Minibinder mutations against a Pseudomonas HNH motif protein

An arginine on a β-strand marked the binding site of this target, an HNH endonuclease signature motif containing protein from Pseudomonas. Every structure and binding outcome described here was predicted by computation, not measured.

Target sequence: MDKDYLNACLSYCPDTGVLTWRSRPVEHFVSQAACNSWNGRFAGKLAGSMRASADRPYLTCRLGGVQMFCHRIIKMMLGANIEGMDVDHLNGNGLDNRLCNLRVVSRRENNMNIRKQARNSSGVTGVCLHRCGNSYGAFIIRRSKREWLGSFDNIFDAAAARKSAENRYGFGPSHGLQMNHHASFA

Starting 94-residue minibinder: MIPPPLSMEDEDGLYYEVQQGEDGKTFELAVDKIKNGKIAPQVFKIDGDKYYEVDSNGNEKEIDENDPKYKKIIENFKKLAEELKKALEKLEKQ

Backbone model:
Amino acid sequence: MDKDYLNACLSYCPDTGVLTWRSRPVEHFVSQAACNSWNGRFAGKLAGSMRASADRPYLTCRLGGVQMFCHRIIKMMLGANIEGMDVDHLNGNGLDNRLCNLRVVSRRENNMNIRKQARNSSGVTGVCLHRCGNSYGAFIIRRSKREWLGSFDNIFDAAAARKSAENRYGFGPSHGLQMNHHASFA
Amino acid sequence: MIPPPLSMEDEDGLYYEVQQGEDGKTFELAVDKIKNGKIAPQVFKIDGDKYYEVDSNGNEKEIDENDPKYKKIIENFKKLAEELKKALEKLEKQ
Repeated sequence: MDKDYLNACLSYCPDTGVLTWRSRPVEHFVSQAACNSWNGRFAGKLAGSMRASADRPYLTCRLGGVQMFCHRIIKMMLGANIEGMDVDHLNGNGLDNRLCNLRVVSRRENNMNIRKQARNSSGVTGVCLHRCGNSYGAFIIRRSKREWLGSFDNIFDAAAARKSAENRYGFGPSHGLQMNHHASFA
Repeated sequence: MIPPPLSMEDEDGLYYEVQQGEDGKTFELAVDKIKNGKIAPQVFKIDGDKYYEVDSNGNEKEIDENDPKYKKIIENFKKLAEELKKALEKLEKQ
């Protein structure tokens, strides 16, 4: 997803943190009727939704068949190179996307219990790479039933969605891991 | 203060977004599917115990919640609407 596409879809107010849908061109839709219907409903309206049942509130938009965090979209719209980086909320409020509250930070190499599994195409539990090679699906299995958590343009956002679901359902950090790396050392 | 819409994606890649209607008493569901890289939207509404599909001209057609064609969409719609209703109640307490 590039800066020009994002700016064609959205406008941003740095002082309020608000993203607003622009009127989108017909080539984004299957037909002129679909375009008119969507633009009539959304153009000029606030953009961003919260994912259902998330443990922490963030705003996302679905663009190009993937869900994207609004705080990342904002930095990309402003021309920041955030590849391999995270965007952080200084006050800890994921719904507050004012420019003064957003900071680009390095992705931490972290102990998030992300491990390869033999059956997992991405090497991360509950995350699969779509056939296109450019997007990742996140899922969790409950009561022998797969729950989809969304499609994402990078593995880290997919893994975060999986972690959010683990927290929501009370799964331990070792859920889906092949070995015990929580053995404590005093 | 009004919470933002709630969204989810199902296993078939359909994207659901629920928001409160302008009258404050109804809920509206937008469902987006991607066909050949393009958006094919569908719109639905809950008003009381009744469900409607809204066409591109804004015309509402009552749908049968037991119709297999709509069963999954209605199940997801109910789930999202209930969660949004709870979120609205939390905001009223603040």

That arginine, R62, lay against strand 2 of the starting binder. Binder strand 1 made backbone hydrogen bonds with target M50 and A52, and strand 4 did so with target H28 and V30. Each trial mutated the incumbent, the best binder so far, and was compared with it. Mutations were carried forward only where stated.

1. Y15->W and A87->Y were tried together. Binder Y15, on strand 2, hydrogen-bonded to target S49 and lay against R62 and Q67, while A87 on the binder's helix had no steady contact. Predicted affinity increased, and both mutations were kept. W15 retained R62 and Q67 without the hydrogen bond, Y87 reached target M50, and binder E28 gained a salt bridge to target R41. Added aromatic surface probably helped, though neither mutation was tested alone.

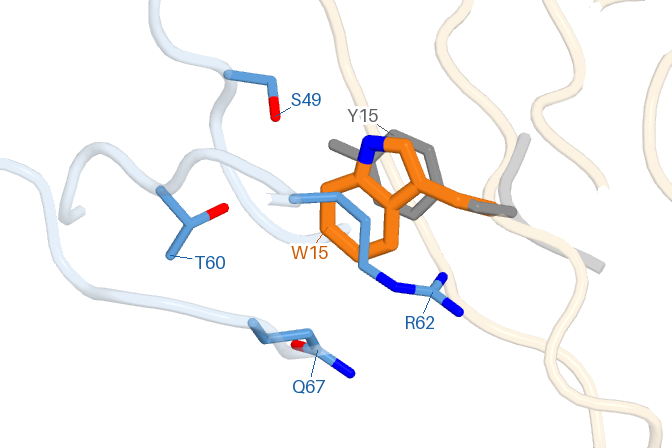
Y15->W with target S49, T60, R62 and Q67, the old side chain in gray, the new in orange and target residues in blue. Each close-up shows one of several predicted models, with close polar atoms joined by dashes; only those that persist from model to model count as bonds in the text.

2. W15->E put an acid in place of the ring resting on target R62 and Q67. Predicted affinity fell sharply. E15 formed salt bridges with target R51 and R62 but left Q67, as did binder E9. Charge pairing apparently could not replace a broad aromatic face.

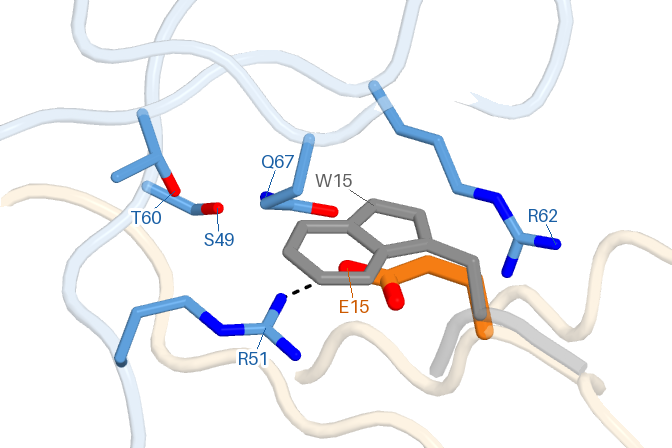
W15->E with target S49, R51, T60, R62 and Q67.

3. E22->Q neutralized a binder loop residue that had no lasting target contact. The mutation was predicted to be neutral. Q22 also stayed clear of the target, which probably explained the tolerance, although some contacts elsewhere lapsed.

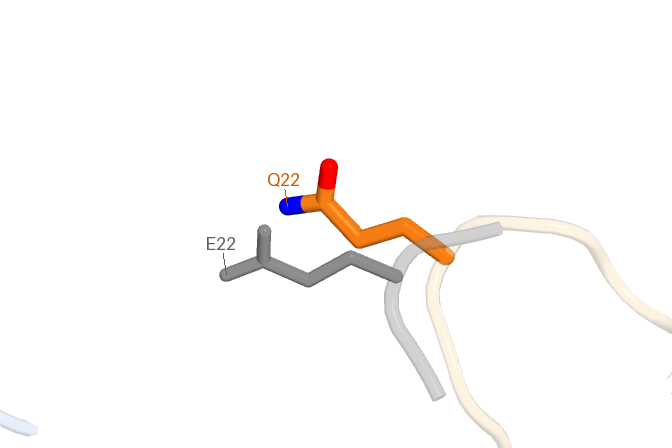
E22->Q, with the old binder laid onto the new pose and no target residue close enough to draw.

4. D32->E lengthened a strand 3 acid that grazed target W38. The design ranked higher and became the incumbent. E32 brushed both W38 and target R62, while binder I34 left target G65. Longer reach toward the arginine may have helped, but such faint contacts did not clearly explain the gain.

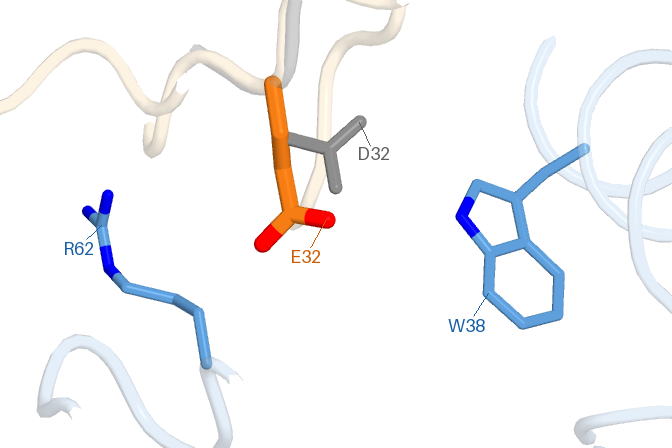
D32->E with target W38 and R62, the old binder laid onto the new pose.

5. E9->N and D10->G altered strand 1. Binder E9 hydrogen-bonded to target Q67 and S151 and lay along W148 and G150, while the backbone of D10 bonded to W148. The pair was predicted to weaken binding. N9 kept only the Q67 bond, G10 made no stable contact, and binder E11 also left W148. A shorter side chain, a looser backbone or both probably released this patch.

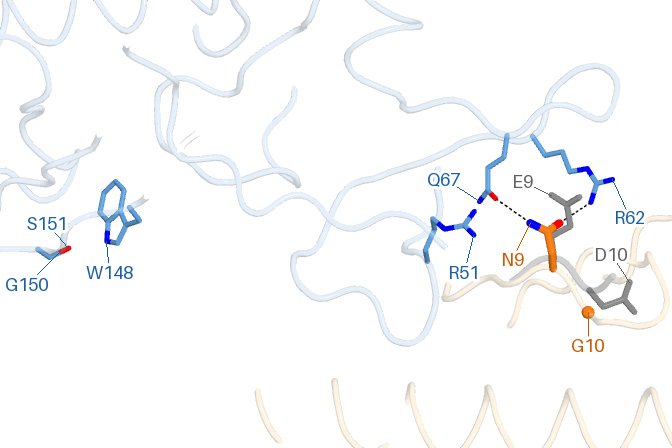
E9->N and D10->G with target R51, R62, Q67, W148, G150 and S151.

6. E32->P replaced the strand 3 glutamate that lightly touched target W38 and R62. Predicted affinity decreased greatly. P32 had no steady partner, and binder E9 lost target Q67, W148 and G150. Proline lacks the amide hydrogen used in strand pairing, so it may have distorted the binder's sheet.

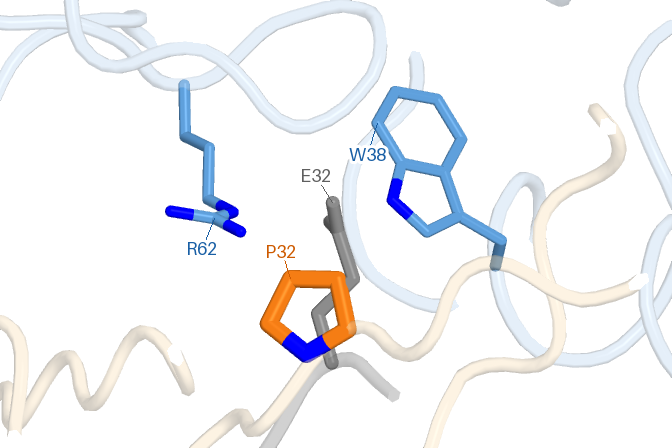
E32->P with target W38 and R62.

7. E9->V changed only the glutamate that spanned target Q67, W148, G150 and S151. The design ranked lower. V9 merely grazed target R62, and binder D10 lost its backbone bond to W148. Together with trial 5, this suggested that the position needed both length and a hydrogen-bonding tip.

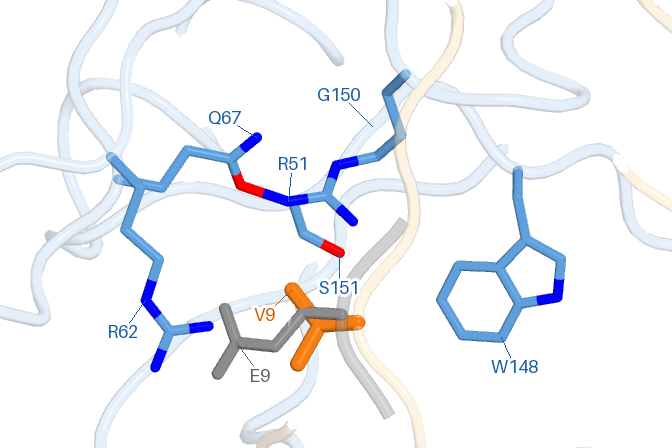
E9->V with target R51, R62, Q67, W148, G150 and S151.

8. G13->A added a methyl group where the backbone of strand 2 hydrogen-bonded to target R62. Predicted affinity was essentially unchanged. A13 kept the bond, and binder E9 gained a salt bridge to R62. A contact made through the backbone was presumably indifferent to so small an addition.

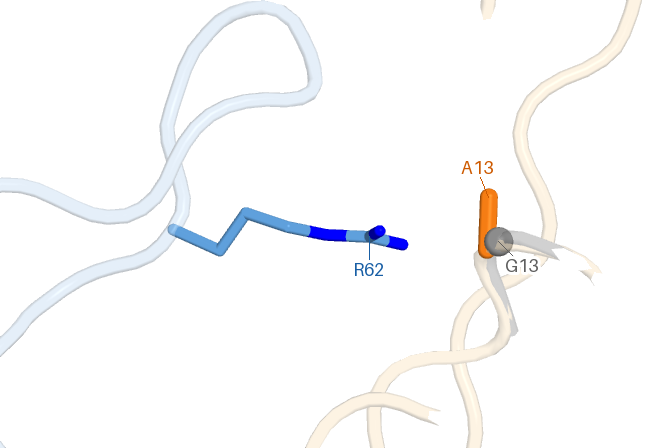
G13->A with target R62.

9. L6->F and K38->A were combined. Binder L6, on strand 1, rested against target M50 and A52, and K38, on strand 4, lay along target H28, F29 and V30. The pair was predicted to be strongly deleterious. F6 kept only M50, A38 kept only F29, and binder I39 lost its backbone bond to H28. Uncovering the target's H28–V30 loop was a plausible cause, though F6 may have contributed.

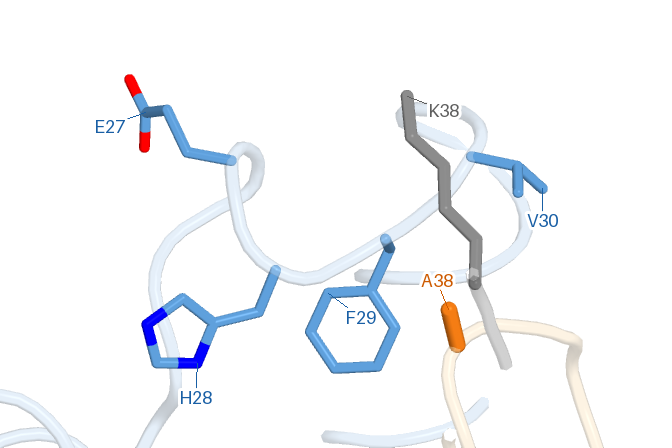
K38->A with target E27, H28, F29 and V30.

10. E17->I changed a strand 2 residue touching target S49, and K38->R changed the lysine along the target's H28–V30 loop. The design ranked about level with the incumbent. I17 only skimmed target F42, while R38 preserved the loop contacts and hydrogen-bonded to the backbone of target E27. Arginine seemed a fair substitute for lysine, although opposing effects of the mutations could have cancelled.

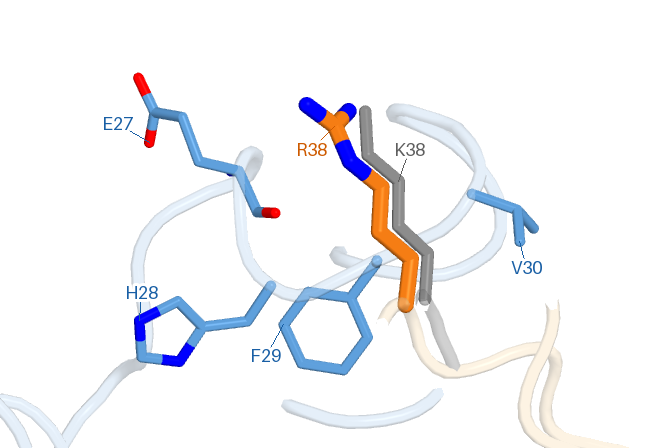
K38->R with target E27, H28, F29 and V30.

11. A40->G removed the strand 4 methyl group that sat against target V30. Predicted affinity fell steeply. G40 only brushed target V30 and A34, and contacts shifted widely, with binder E9 losing its bond to target Q67. The methyl probably both covered V30 and kept the strand stiffer than glycine could.

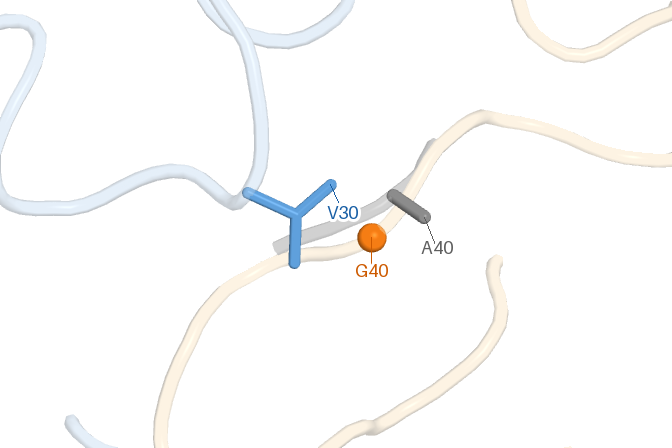
A40->G with target V30.

12. E11->A shortened a binder loop residue lying on target W148, and I34->L reshaped a strand 3 residue in faint contact with target R62. Predicted affinity held steady. A11 still met W148, and L34 grazed target R62, G64 and G65. The W148 contact apparently did not require a carboxylate here.

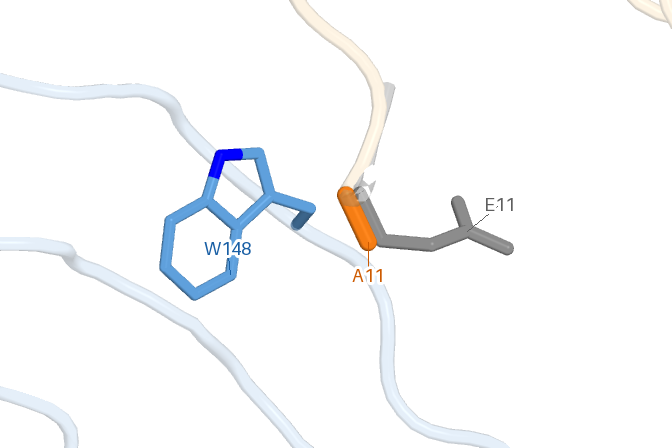
E11->A with target W148.

13. K38->E reversed the charge lying along target H28, F29 and V30. The design ranked far lower. E38 formed a salt bridge with target R24 and kept F29, but gave up H28 and V30, while binder E9 also lost contacts. The acid may have been drawn toward R24 at the expense of covering the loop.

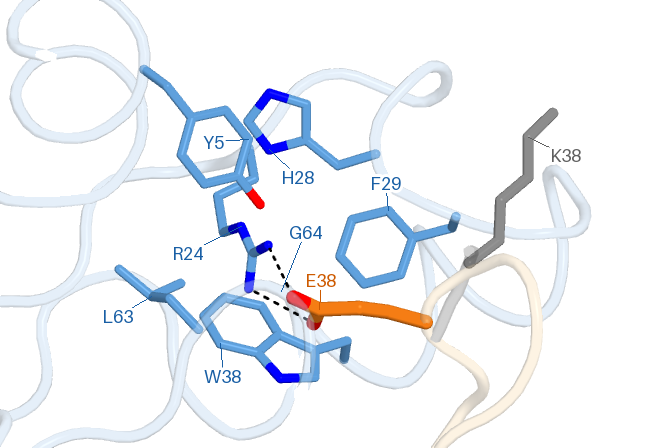
K38->E with target Y5, R24, H28, F29, W38, L63 and G64.

14. S7->L came with L80->M. Binder S7, on strand 1, hydrogen-bonded to target S49 and the backbones of M50 and A52, while L80, on the helix, just reached A52. The pair was predicted to weaken binding greatly. L7 kept the backbone pairing and met target Q67 but lost the serine's side-chain bonds, and M80 had no steady contact. Trading a small hydroxyl for bulk seemed the likelier cause, though it was not isolated.

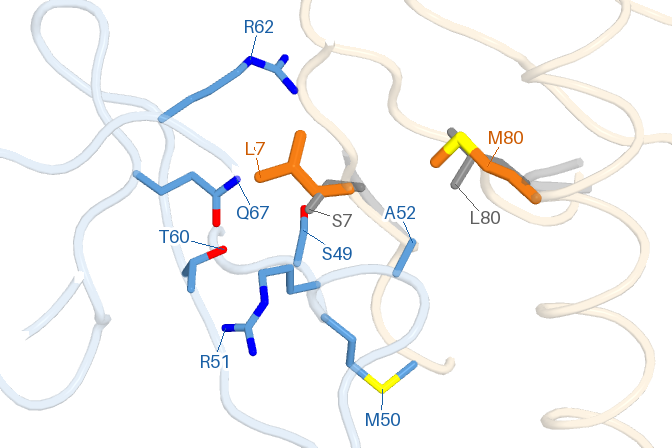
S7->L and L80->M with target S49, M50, R51, A52, T60, R62 and Q67.

15. P41->F replaced a strand 4 proline that touched A34 and W38 on a target helix. Predicted affinity rose, and the mutation joined the incumbent. F41 spread across target S37, W38, R41 and F42, and binder E17 took over from binder E28 in the salt bridge to R41. The ring probably covered this partly aromatic helix face better than proline had.

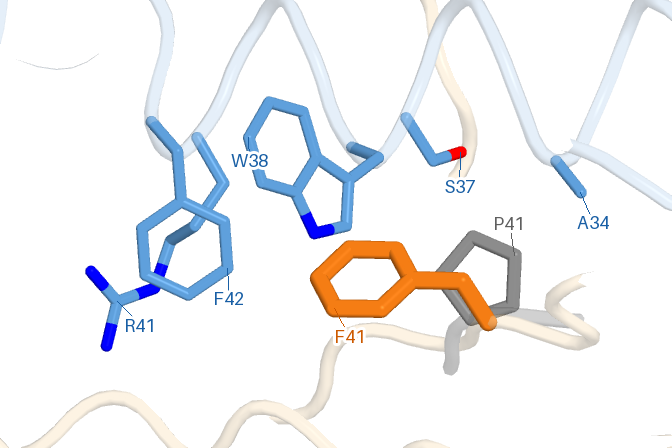
P41->F with target A34, S37, W38, R41 and F42.

16. K38->P exchanged the lysine covering target H28, F29 and V30 for a cyclic residue. A large decrease in predicted affinity followed. P38 kept F29 and V30 but not H28, and binder E9 and G13 lost their bonds to target R62. As with alanine and glutamate, lost reach to H28 may have mattered, perhaps compounded by backbone strain.

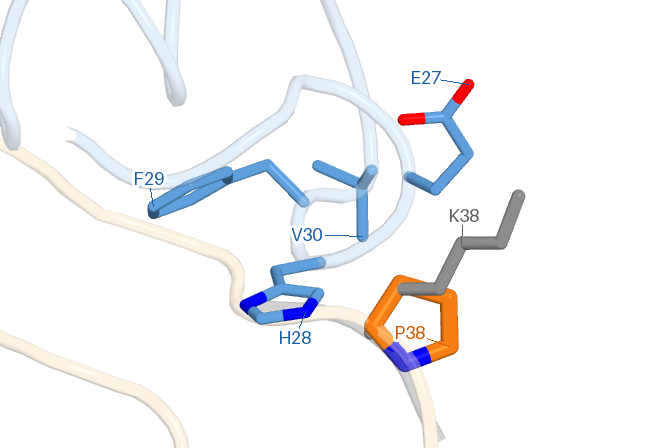
K38->P with target E27, H28, F29 and V30.

17. D55->T altered a strand 5 residue in glancing contact with target S37. The ranking hardly moved. T55 touched S37 just as lightly, suggesting that the position was too peripheral for this exchange to matter.

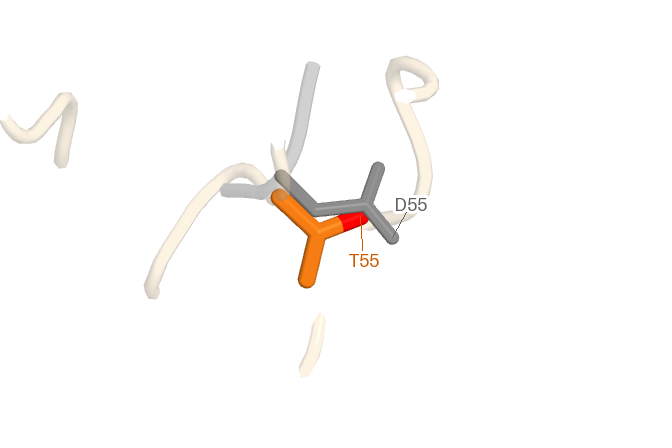
D55->T, with no target residue close enough to draw.

18. E17->K reversed the strand 2 charge that paired with target R41 and lay against F42 and S49. The mutation was predicted to be deleterious. K17 kept F42 and S49 but lost the salt bridge, and binder E9 slipped from target W148 and G150. Repulsion from R41 was a likely cause, since uncharged isoleucine had been tolerated in trial 10, albeit in a different background.

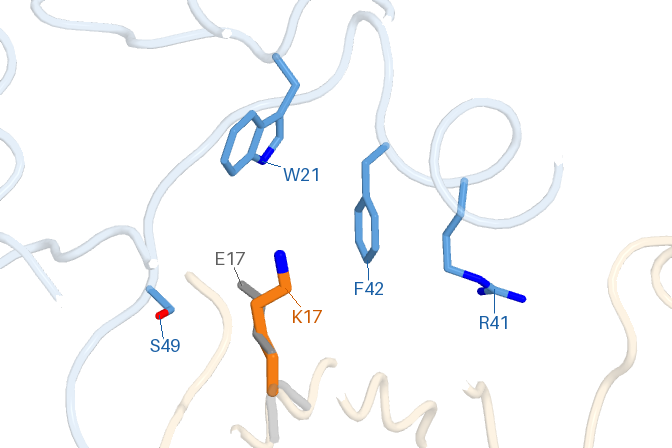
E17->K with target W21, R41, F42 and S49.

The best design came from trial 15 and carried Y15->W, D32->E, P41->F and A87->Y. It ranked far higher than the start, and its interface was predicted with confidence.

Final sequence: MIPPPLSMEDEDGLWYEVQQGEDGKTFELAVEKIKNGKIAFQVFKIDGDKYYEVDSNGNEKEIDENDPKYKKIIENFKKLAEELKKYLEKLEKQ

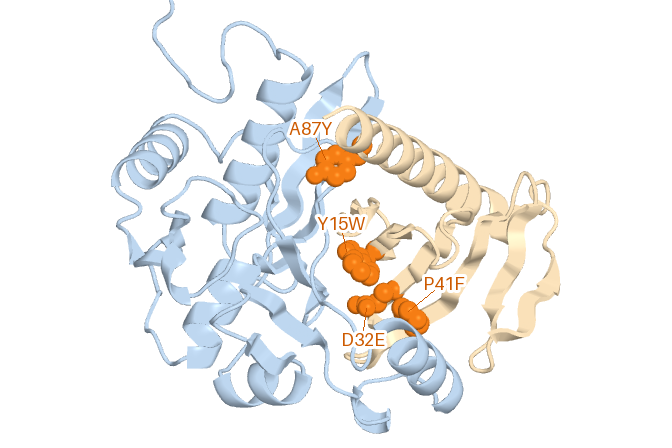
The final complex, with the target in pale blue, the binder in pale orange and side chains that differ from the start as orange spheres.

The predictions favored a binder that gripped two target loops through its backbone, with P5 and S7 along target M50–A52 and I39 along target H28–V30. Around these anchors, they favored a small hydroxyl at binder position 7, a long basic side chain at 38 and alanine over glycine at 40. A long, hydrogen-bonding glutamate at 9 best reached target W148, G150 and S151. Aromatic rings suited position 15 against target R62, position 41 against target W38 and F42, and possibly position 87 against target M50. Glutamate was preferred at 32 and suited 17, beside target R41.

The predictions disfavored proline at binder positions 32 and 38, shorter side chains at 9, acids at 15 and 38, and a positive charge at 17. Although the site was rich in arginine, new salt bridges did not rescue predicted affinity when they came at the cost of close packing.